# Reshaping a nanobody against SepF

The surface this nanobody covered on SepF, a cell division protein from a Candidatus Aenigmatarchaeota archaeon, consisted of a helical face, the strands beside it and some neighboring loops. It mixed hydrophobic side chains with glutamines and charged residues. The structures and the effect of every sequence change were computed, not measured.

Target sequence: MGIFDVFKGKKSSEDSVEFPEEEKTKERMHIRIESIGGLGDVERVASYVKQGNIILIKVKDLQKNDVGLFQTCLQKMKRLTTQFNWDMVALPEGYVLVTPSFARIERPEE

Starting nanobody: DVQLQASGGGSVQAGGSLRLSCVASQNVVYDYIMGWYRQVPGSQRERVALIFGDYTNYAGSVEGRFTISRDNAKNSIYLQMNNLKPEDSAVYYCRASLGGDYWGQGTQVTVSS

Modelled complex:
């Protein structure tokens, strides 16, 4: 009879102290993979960057299918990066990387 | 802000080859859409080739004959022109666009029959 009360008391006390609040306050940064097919997609991607997301934009199909729209979309994205102090770089395989103001993209040397 | 210097033009007979070069005053390879355009008198400039990162695009009339490439260490882009035809005769310009719009001086390419 007394043994069960001792085990019960110690178990309750240990479970309540350190665990939930520290893990709940940590926020994970998100990296999103997106495609752009038009100017509406630029606005959507920009909203994600404003929320603090790093965005990997697949542009290969747009560049291949409509080079004029590709140039227009990237020019708009670039204006937004200047306005909000983001960073933007071309990557291999038809990707563009866009980062919020807290992250800088180091360009390859050589 | 960005200065571009194009070179490598000249005269060649049909079927010949030329290589154009464009040197930028600063690193433009990762931040700009780079390209080659050409113009004959009385016409508007037309796109020949674009490069952005390692992704390329060509006008249909030059695909398979022309190759755009880059050298990041030299801040340069190139246009290798093979199997040249008289209709390729034009002044060729390099361009850096995206966040600005910069043009090099032209370099003349003349292809004789």
């Amino acid at each position: 009879m007394g043994i069960f009360d001792v085990f019960k008391g110690k178990k309750s006390s240990e479970d309540s102290v350190e665990f939930p609040e520290e893990e709940k306050t940590k926020e994970r940064m998100h990296i999103r993979i997106e495609s752009i097919g038009g100017l509406g997609d630029v606005e959507r991607v920009a909203s994600y960057v404003k929320q603090g997301n790093i965005i990997l934009i697949k542009v290969k199909d747009l560049q291949k299918n409509d080079v004029g729209l590709f140039q227009t979309c990237l020019q708009k994205m670039k204006r937004l990066t200047t306005q909000f102090n983001w960073d933007m770089v071309a990557l291999p395989e038809g990707y563009v990387l866009v980062t919020p103001s807290f992250a800088r993209i180091e360009r390859p040397e050589e | 802000d960005v200065q571009l210097q194009a070179s490598g033009g000249g005269s060649v007979q049909a079927g010949g080859s030329l290589r154009l070069s464009c040197v930028a005053s600063q690193n433009v390879v990762y931040d700009y859409i780079m390209g080659w355009y050409r113009q004959v008198p009385g016409s508007q400039r037309e796109r020949v080739a674009l490069i952005f990162g390692d992704y390329t695009n060509y006008a249909g009339s030059v695909e398979g004959r022309f190759t755009i490439s880059r050298d990041n260490a030299k801040n340069s882009i190139y246009l290798q022109m093979n199997n040249l035809k008289p209709e390729d005769s034009a002044v060729y310009y390099c361009r850096a666009s995206l966040g600005g719009d910069y043009w090099g001086q032209g370099t003349q390419v003349t292809v004789s029959s």

Numbering runs sequentially along each chain, without antibody-specific conventions. At the start, the binder's I33, R47, L50, N57 and L98 lay along the target's helical face, which included V67, F70, Q71, L74 and K78. Binder F52 spanned helix and strands, while Y30, D31 and D54 reached the loops. Each candidate was built from the current lead and compared with it, beginning with this design.

1. L50H was predicted to be unfavorable for binding. The CDR2 leucine had rested against target Q71, whereas histidine hydrogen-bonded to Q63 and met V67 and F70. Elsewhere, binder D54 lost its bond to the target's E93 backbone and binder N57 left V67, so the new contacts may have come at the neighbors' expense. Leucine stayed.

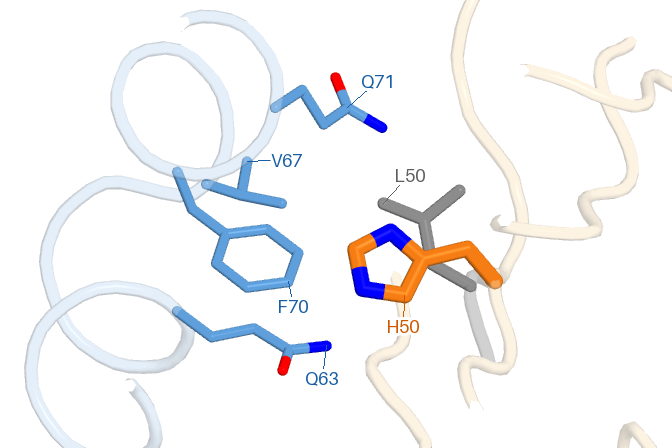
L50H near target Q63, V67, F70 and Q71, with the old side chain gray, the new one orange and target residues blue. Each close-up shows one of several predicted models, with close polar atoms joined by dashes; a bond that most other predictions lack is treated as absent in the text.

2. For the N57W variant, predicted binding improved. Asparagine at this CDR2 position had touched only target V67, while tryptophan covered Q63 as well, and framework R47 gained a hydrogen bond to target Q71. The broad ring probably buried more of the helical face. This candidate became the current lead.

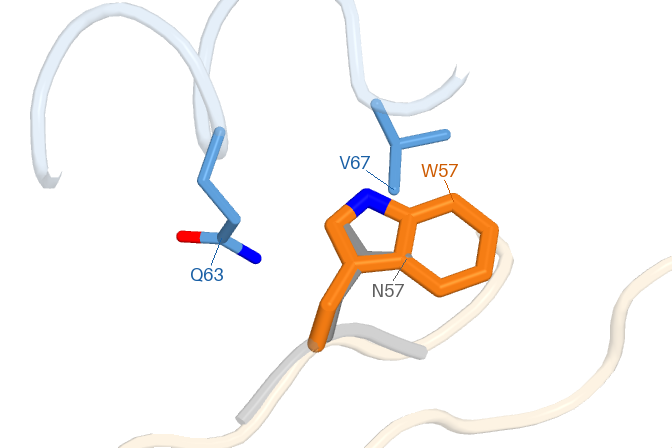
N57W with target Q63 and V67.

3. With T56I, the binder was expected to grip SepF less well. Threonine in CDR2 had only grazed target Q63, and isoleucine made no lasting contact. Binder S97 gained a hydrogen bond to target Q71, but binder Y30 lost its backbone bond to A90. Nothing at position 56 itself explained the decline, and the substitution was set aside.

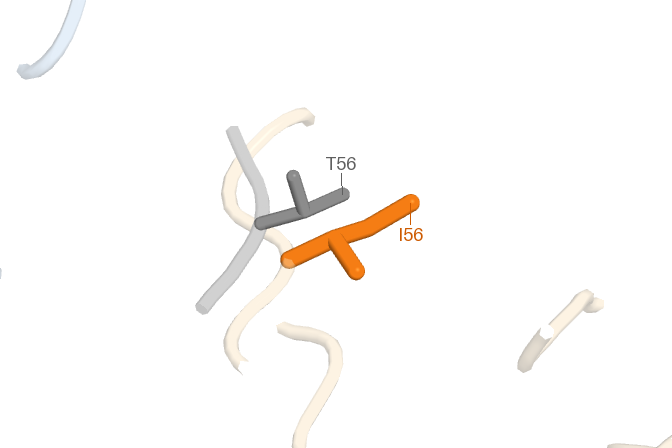
T56I, with no target residue close enough to be drawn.

4. Engineered into the current lead, D31S sharply loosened predicted binding. The CDR1 aspartate had formed a salt bridge with target R107, and with serine the binder could not be placed reliably. A short, neutral side chain cannot supply that charge pairing, which may have anchored this edge of the interface. Aspartate stayed.

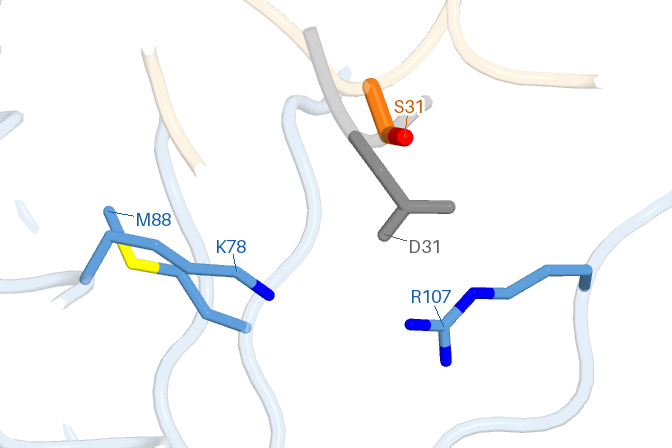
D31S with target K78, M88 and R107.

5. Predicted affinity with L98I was essentially unaltered. The CDR3 leucine had nestled against target L74, K78 and M88. Isoleucine traded M88 for Q75 and kept the backbone hydrogen bond to Q75, while binder D31 gained a salt bridge with K78. An aliphatic side chain of equal size apparently served as well, and the lead did not change.

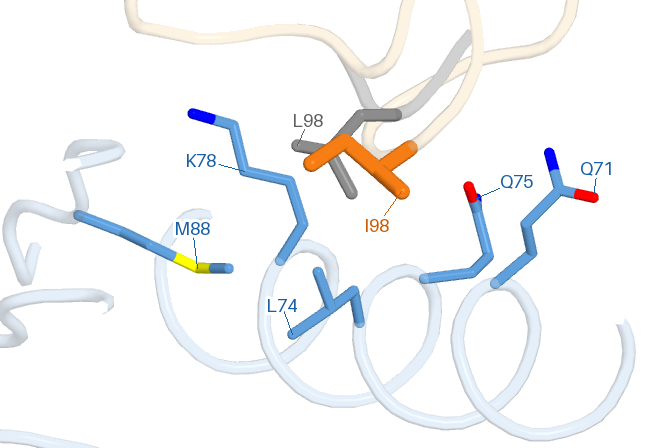
L98I with target L74, Q75, K78 and M88.

6. Variant L98H behaved as a compromised binder in the prediction. Histidine kept target K78 but gave up L74, M88 and the backbone bond to Q75. Binder R95 and S97 gained hydrogen bonds to the helix, while Y30 and F52 lost contacts with the strands. A flat, polar ring seemed a poor match for this hydrophobic patch, and leucine stayed.

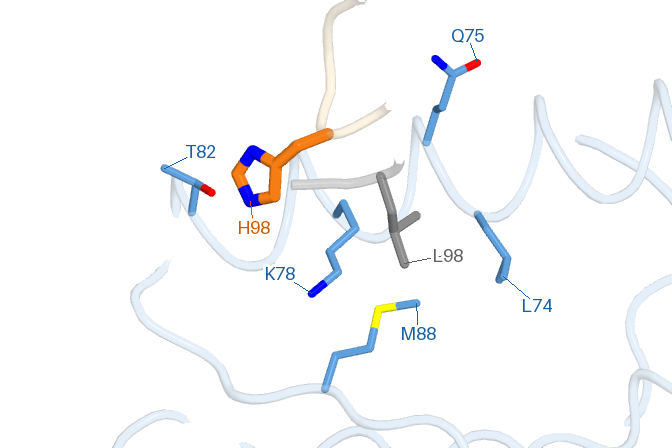
L98H with target L74, Q75, K78 and M88.

7. I33V was computed to be strongly unfavorable for binding. The CDR1 isoleucine had pressed against target F70, Q71 and L74, but valine only brushed the latter two. Since valine is just one carbon smaller, the site appeared to demand a close fit as well as hydrophobicity. Isoleucine was retained.

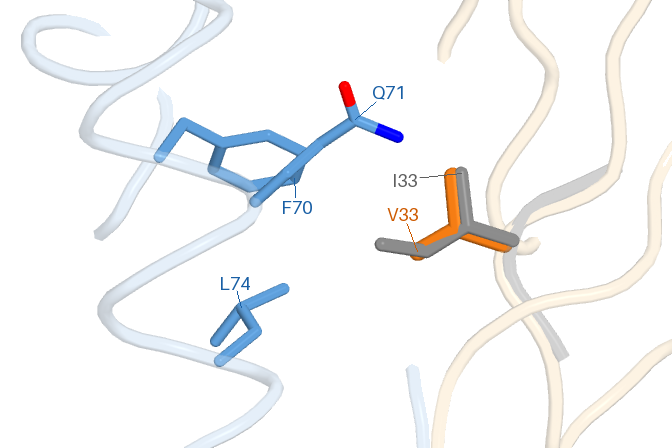
I33V with target F70, Q71 and L74.

8. For the variant combining Y30R, D31E and T56I, binding probably improved. Binder Y30 had lain against target V89, R107 and P108 and bonded to the A90 backbone. Arginine instead hydrogen-bonded to the P108 backbone and formed a salt bridge with E110. Glutamate at 31 preserved the bridge to target R107, I56 made no lasting contact, and binder Y55 gained a bond to the Q63 backbone. Charge pairing with the target's tail may have helped, but no single substitution could be credited. All three entered the current lead, even though T56I had fared worse alone.

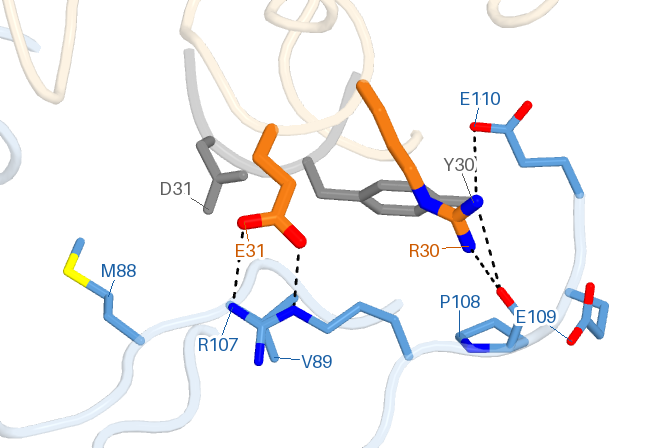
Y30R and D31E near target R107, P108 and E110, with the old binder laid onto the new pose.

9. With Y55T, the binder was predicted to grip the target better. The CDR2 tyrosine had leaned on target Q63 and F70 and bonded to the Q63 backbone, whereas threonine simply hydrogen-bonded to Q63. Binder D54 regained its bond to the E93 backbone and W57 settled against Q63, although R30 lost its salt bridge. The smaller residue may have let the loop seat more comfortably. This became the current lead.

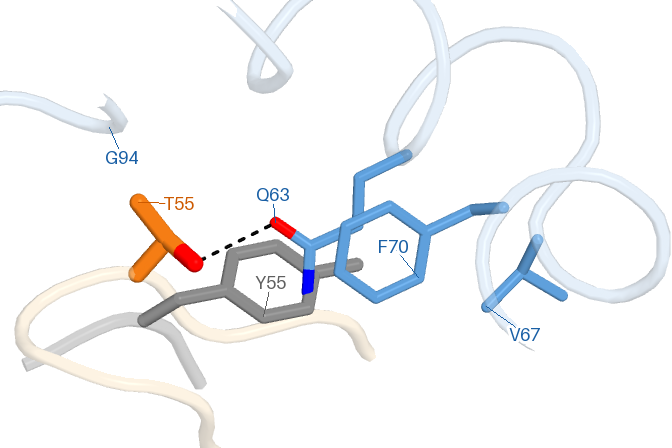
Y55T with target Q63, V67, F70 and G94.

10. Introduced into the current lead, I56F preserved predicted binding. Isoleucine and phenylalanine both only skimmed target Q63, suggesting that the ring found little to cover at this peripheral position. Isoleucine stayed.

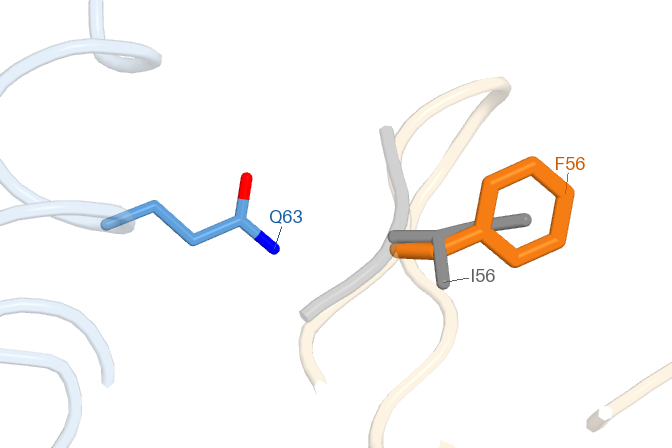
I56F with target Q63.

11. Predicted affinity with L98A was severely compromised. Leucine had sat against target L74 and K78, while alanine scarcely reached Q75 and K78. Binder L50, F52 and D54 also lost contacts, and gains at R30, E31 and R95 did not compensate. A methyl group was probably too small to fill the site, and the substitution was dropped.

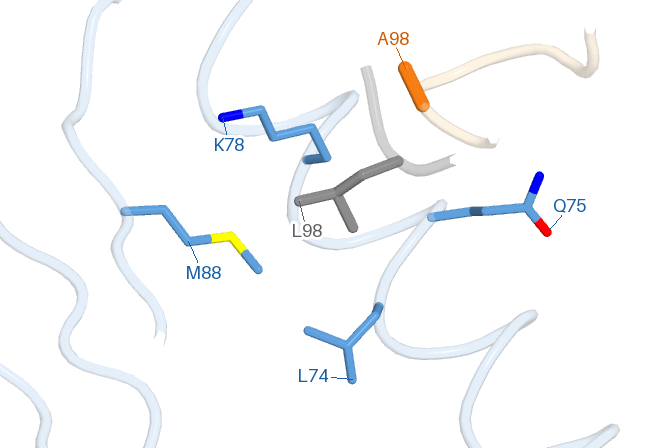
L98A with target L74, Q75, K78 and M88.

12. Variant I33D was modelled as a far poorer binder. Isoleucine had fitted against target Q71 and L74, and aspartate left no dependable binding arrangement. Burying a short, charged side chain beside a leucine would probably be costly. The lead stood.

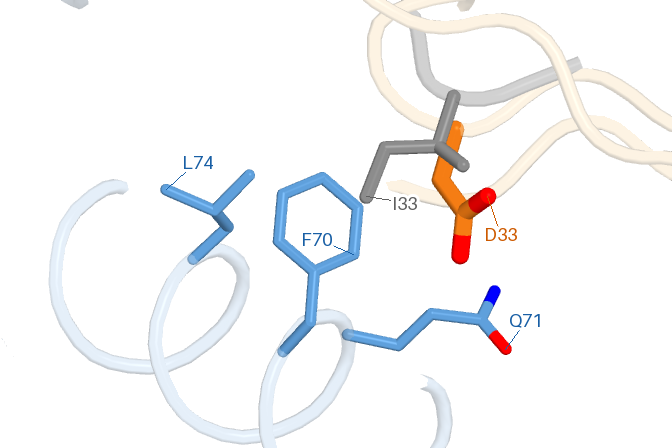
I33D near target F70, Q71 and L74, with the variant laid onto the earlier design's pose.

13. Together, N27P, T55I and W57F were predicted to be highly unfavorable. Binder position 27 stayed clear of the target with either residue. Isoleucine at 55 exchanged the hydrogen bond to target Q63 for packing against Q63, F70 and G94, and phenylalanine at 57 kept V67 but lost Q63. Binder L50 and F52 also slipped off V67 and F70, respectively. A weaker hold on Q63 was a plausible cause, though the effects could not be separated. None was kept.

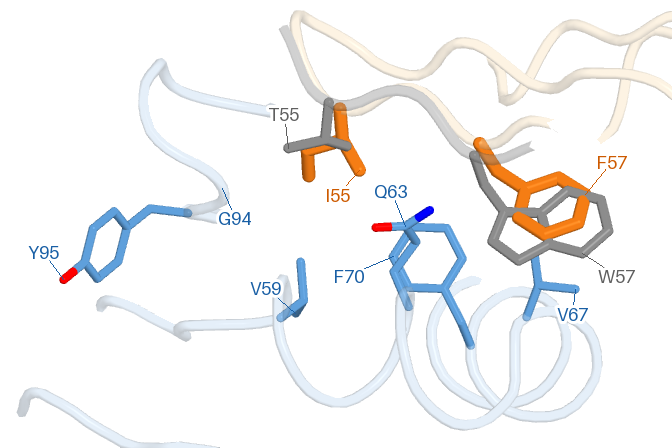
T55I and W57F with target Q63, V67, F70 and G94.

14. For the variant carrying I33Q, D54F and T55N, predicted binding deteriorated greatly. The original residues had supplied packing against target Q71 and L74, a bond to the E93 backbone and a bond to Q63, respectively. The variant had no trustworthy placement, so blame could not be apportioned. All three were discarded.

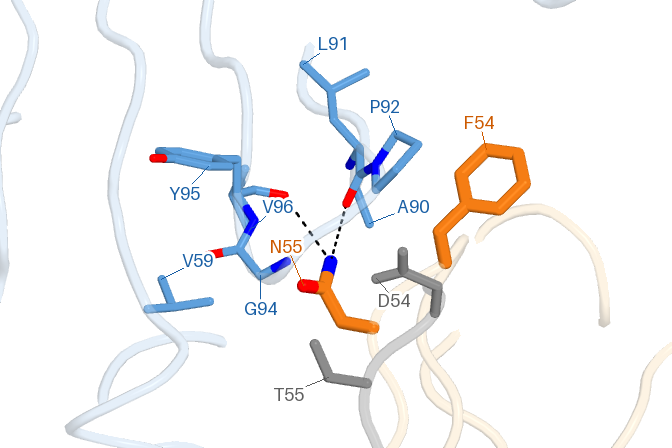
D54F and T55N with target A90, L91, P92 and G94.

15. With I33S, the binder was expected to grip SepF much less well. Serine lost target L74 and made only glancing contact with Q71. As with valine, the shorter side chain probably left the site underfilled. Isoleucine stayed.

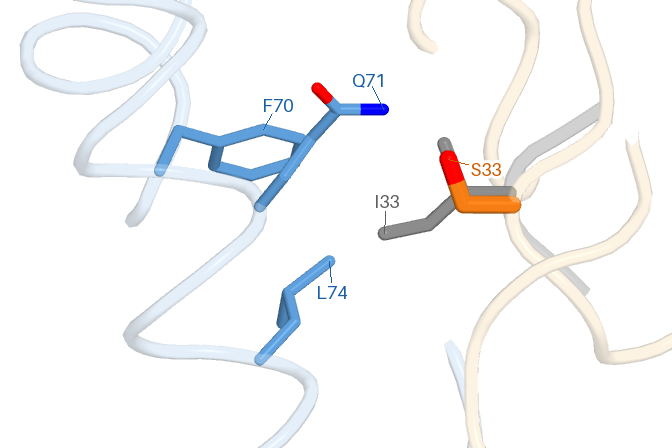
I33S with target F70, Q71 and L74.

16. Built into the current lead, L50R drastically loosened predicted binding. Leucine had covered target V67 and Q71, and with arginine no convincing complex emerged. Taken with the histidine result, this suggested that the site preferred a compact, nonpolar side chain. Leucine stayed.

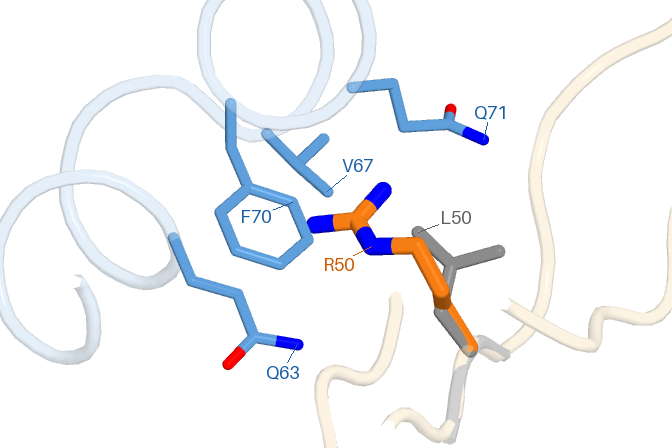
L50R near target Q63, V67, F70 and Q71, with the variant laid onto the earlier design's pose.

17. Predicted affinity with I33T, L98Y and G99S together was badly compromised. Binder I33 and L98 had both contacted target L74, while G99 had hardly touched K78. The variant could not be positioned with confidence. Disturbing both partners of L74 was a plausible cause, but none of these substitutions was tested alone, and none was kept.

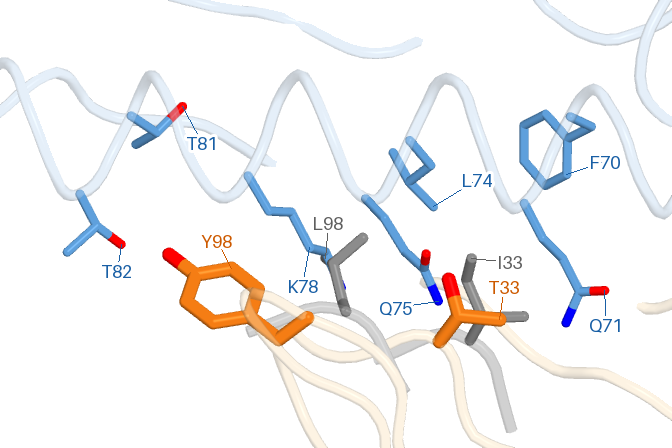
L98Y and I33T with target F70, Q71, L74, Q75 and K78.

18. Variant S97M behaved, in the prediction, much like the current lead. The CDR3 serine had hydrogen-bonded to target Q71, and methionine lay against it instead. Binder R30 also recovered contact with P108 and its salt bridge with E110. Packing seemed an even trade for the hydrogen bond, and serine stayed.

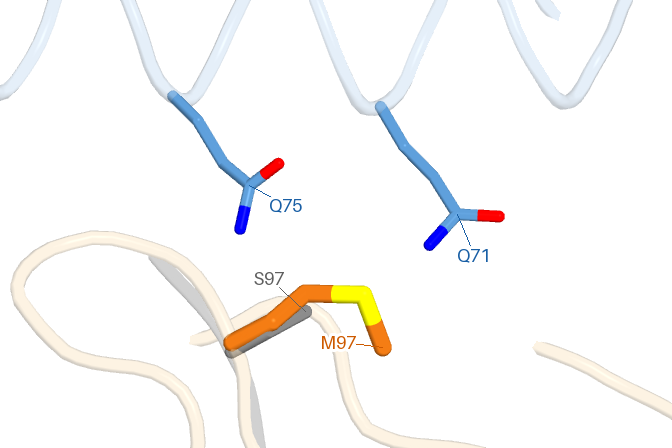
S97M with target Q71 and Q75.

19. D54L was predicted to be very unfavorable for binding. Aspartate had touched target P92 and hydrogen-bonded to the E93 backbone, despite sitting near that residue's negative charge. Leucine kept only P92, and binder T55 lost its bond to Q63. The hydrogen bonds were apparently worth more than relief from charge repulsion. Aspartate stayed.

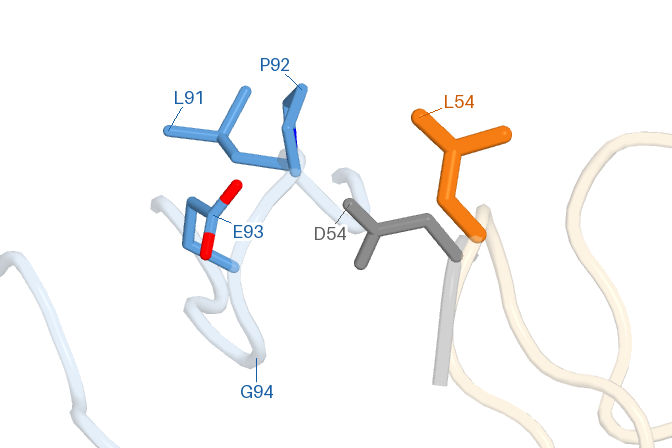
D54L with target L91, P92, E93 and G94.

The best design overall was candidate 9, carrying Y30R, D31E, Y55T, T56I and N57W. It had a confidently modelled interface and was predicted to bind far better than the starting nanobody.

Final nanobody: DVQLQASGGGSVQAGGSLRLSCVASQNVVREYIMGWYRQVPGSQRERVALIFGDTIWYAGSVEGRFTISRDNAKNSIYLQMNNLKPEDSAVYYCRASLGGDYWGQGTQVTVSS

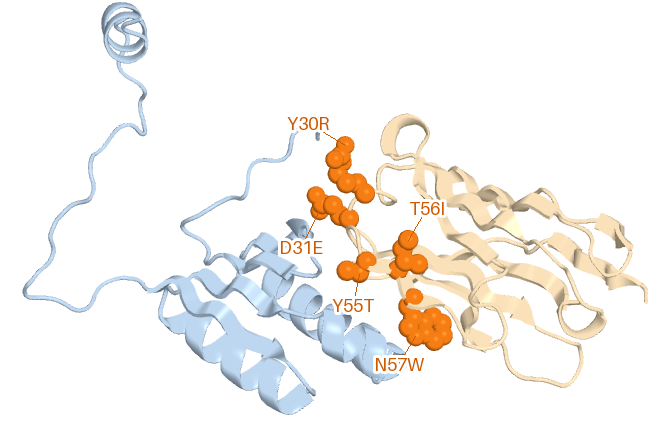
The final complex, with the target pale blue, the binder pale orange and side chains that differ from the start as orange spheres.

Against SepF, the predictions favored well-fitted hydrophobic side chains along the helical face: isoleucine at binder position 33 against target Q71 and L74, leucine at 50 against V67 and Q71, leucine or isoleucine at 98 against L74 and K78, and tryptophan at 57 over Q63 and V67. Binder F52, which bridged helix and strands, was never varied, nor were Y37 and R47, which hydrogen-bonded to target Q71.

Around that core, they favored an acidic residue at binder position 31 facing target R107, aspartate at 54 for the E93 backbone, and a small hydrogen-bonding threonine at 55 for Q63. Position 97 tolerated serine or methionine, and 56 contributed little direct contact. The changes to avoid were shrinking 33 or 98, putting polar or charged groups at 33, 50 or 98, removing the charge at 31, and making 54 hydrophobic.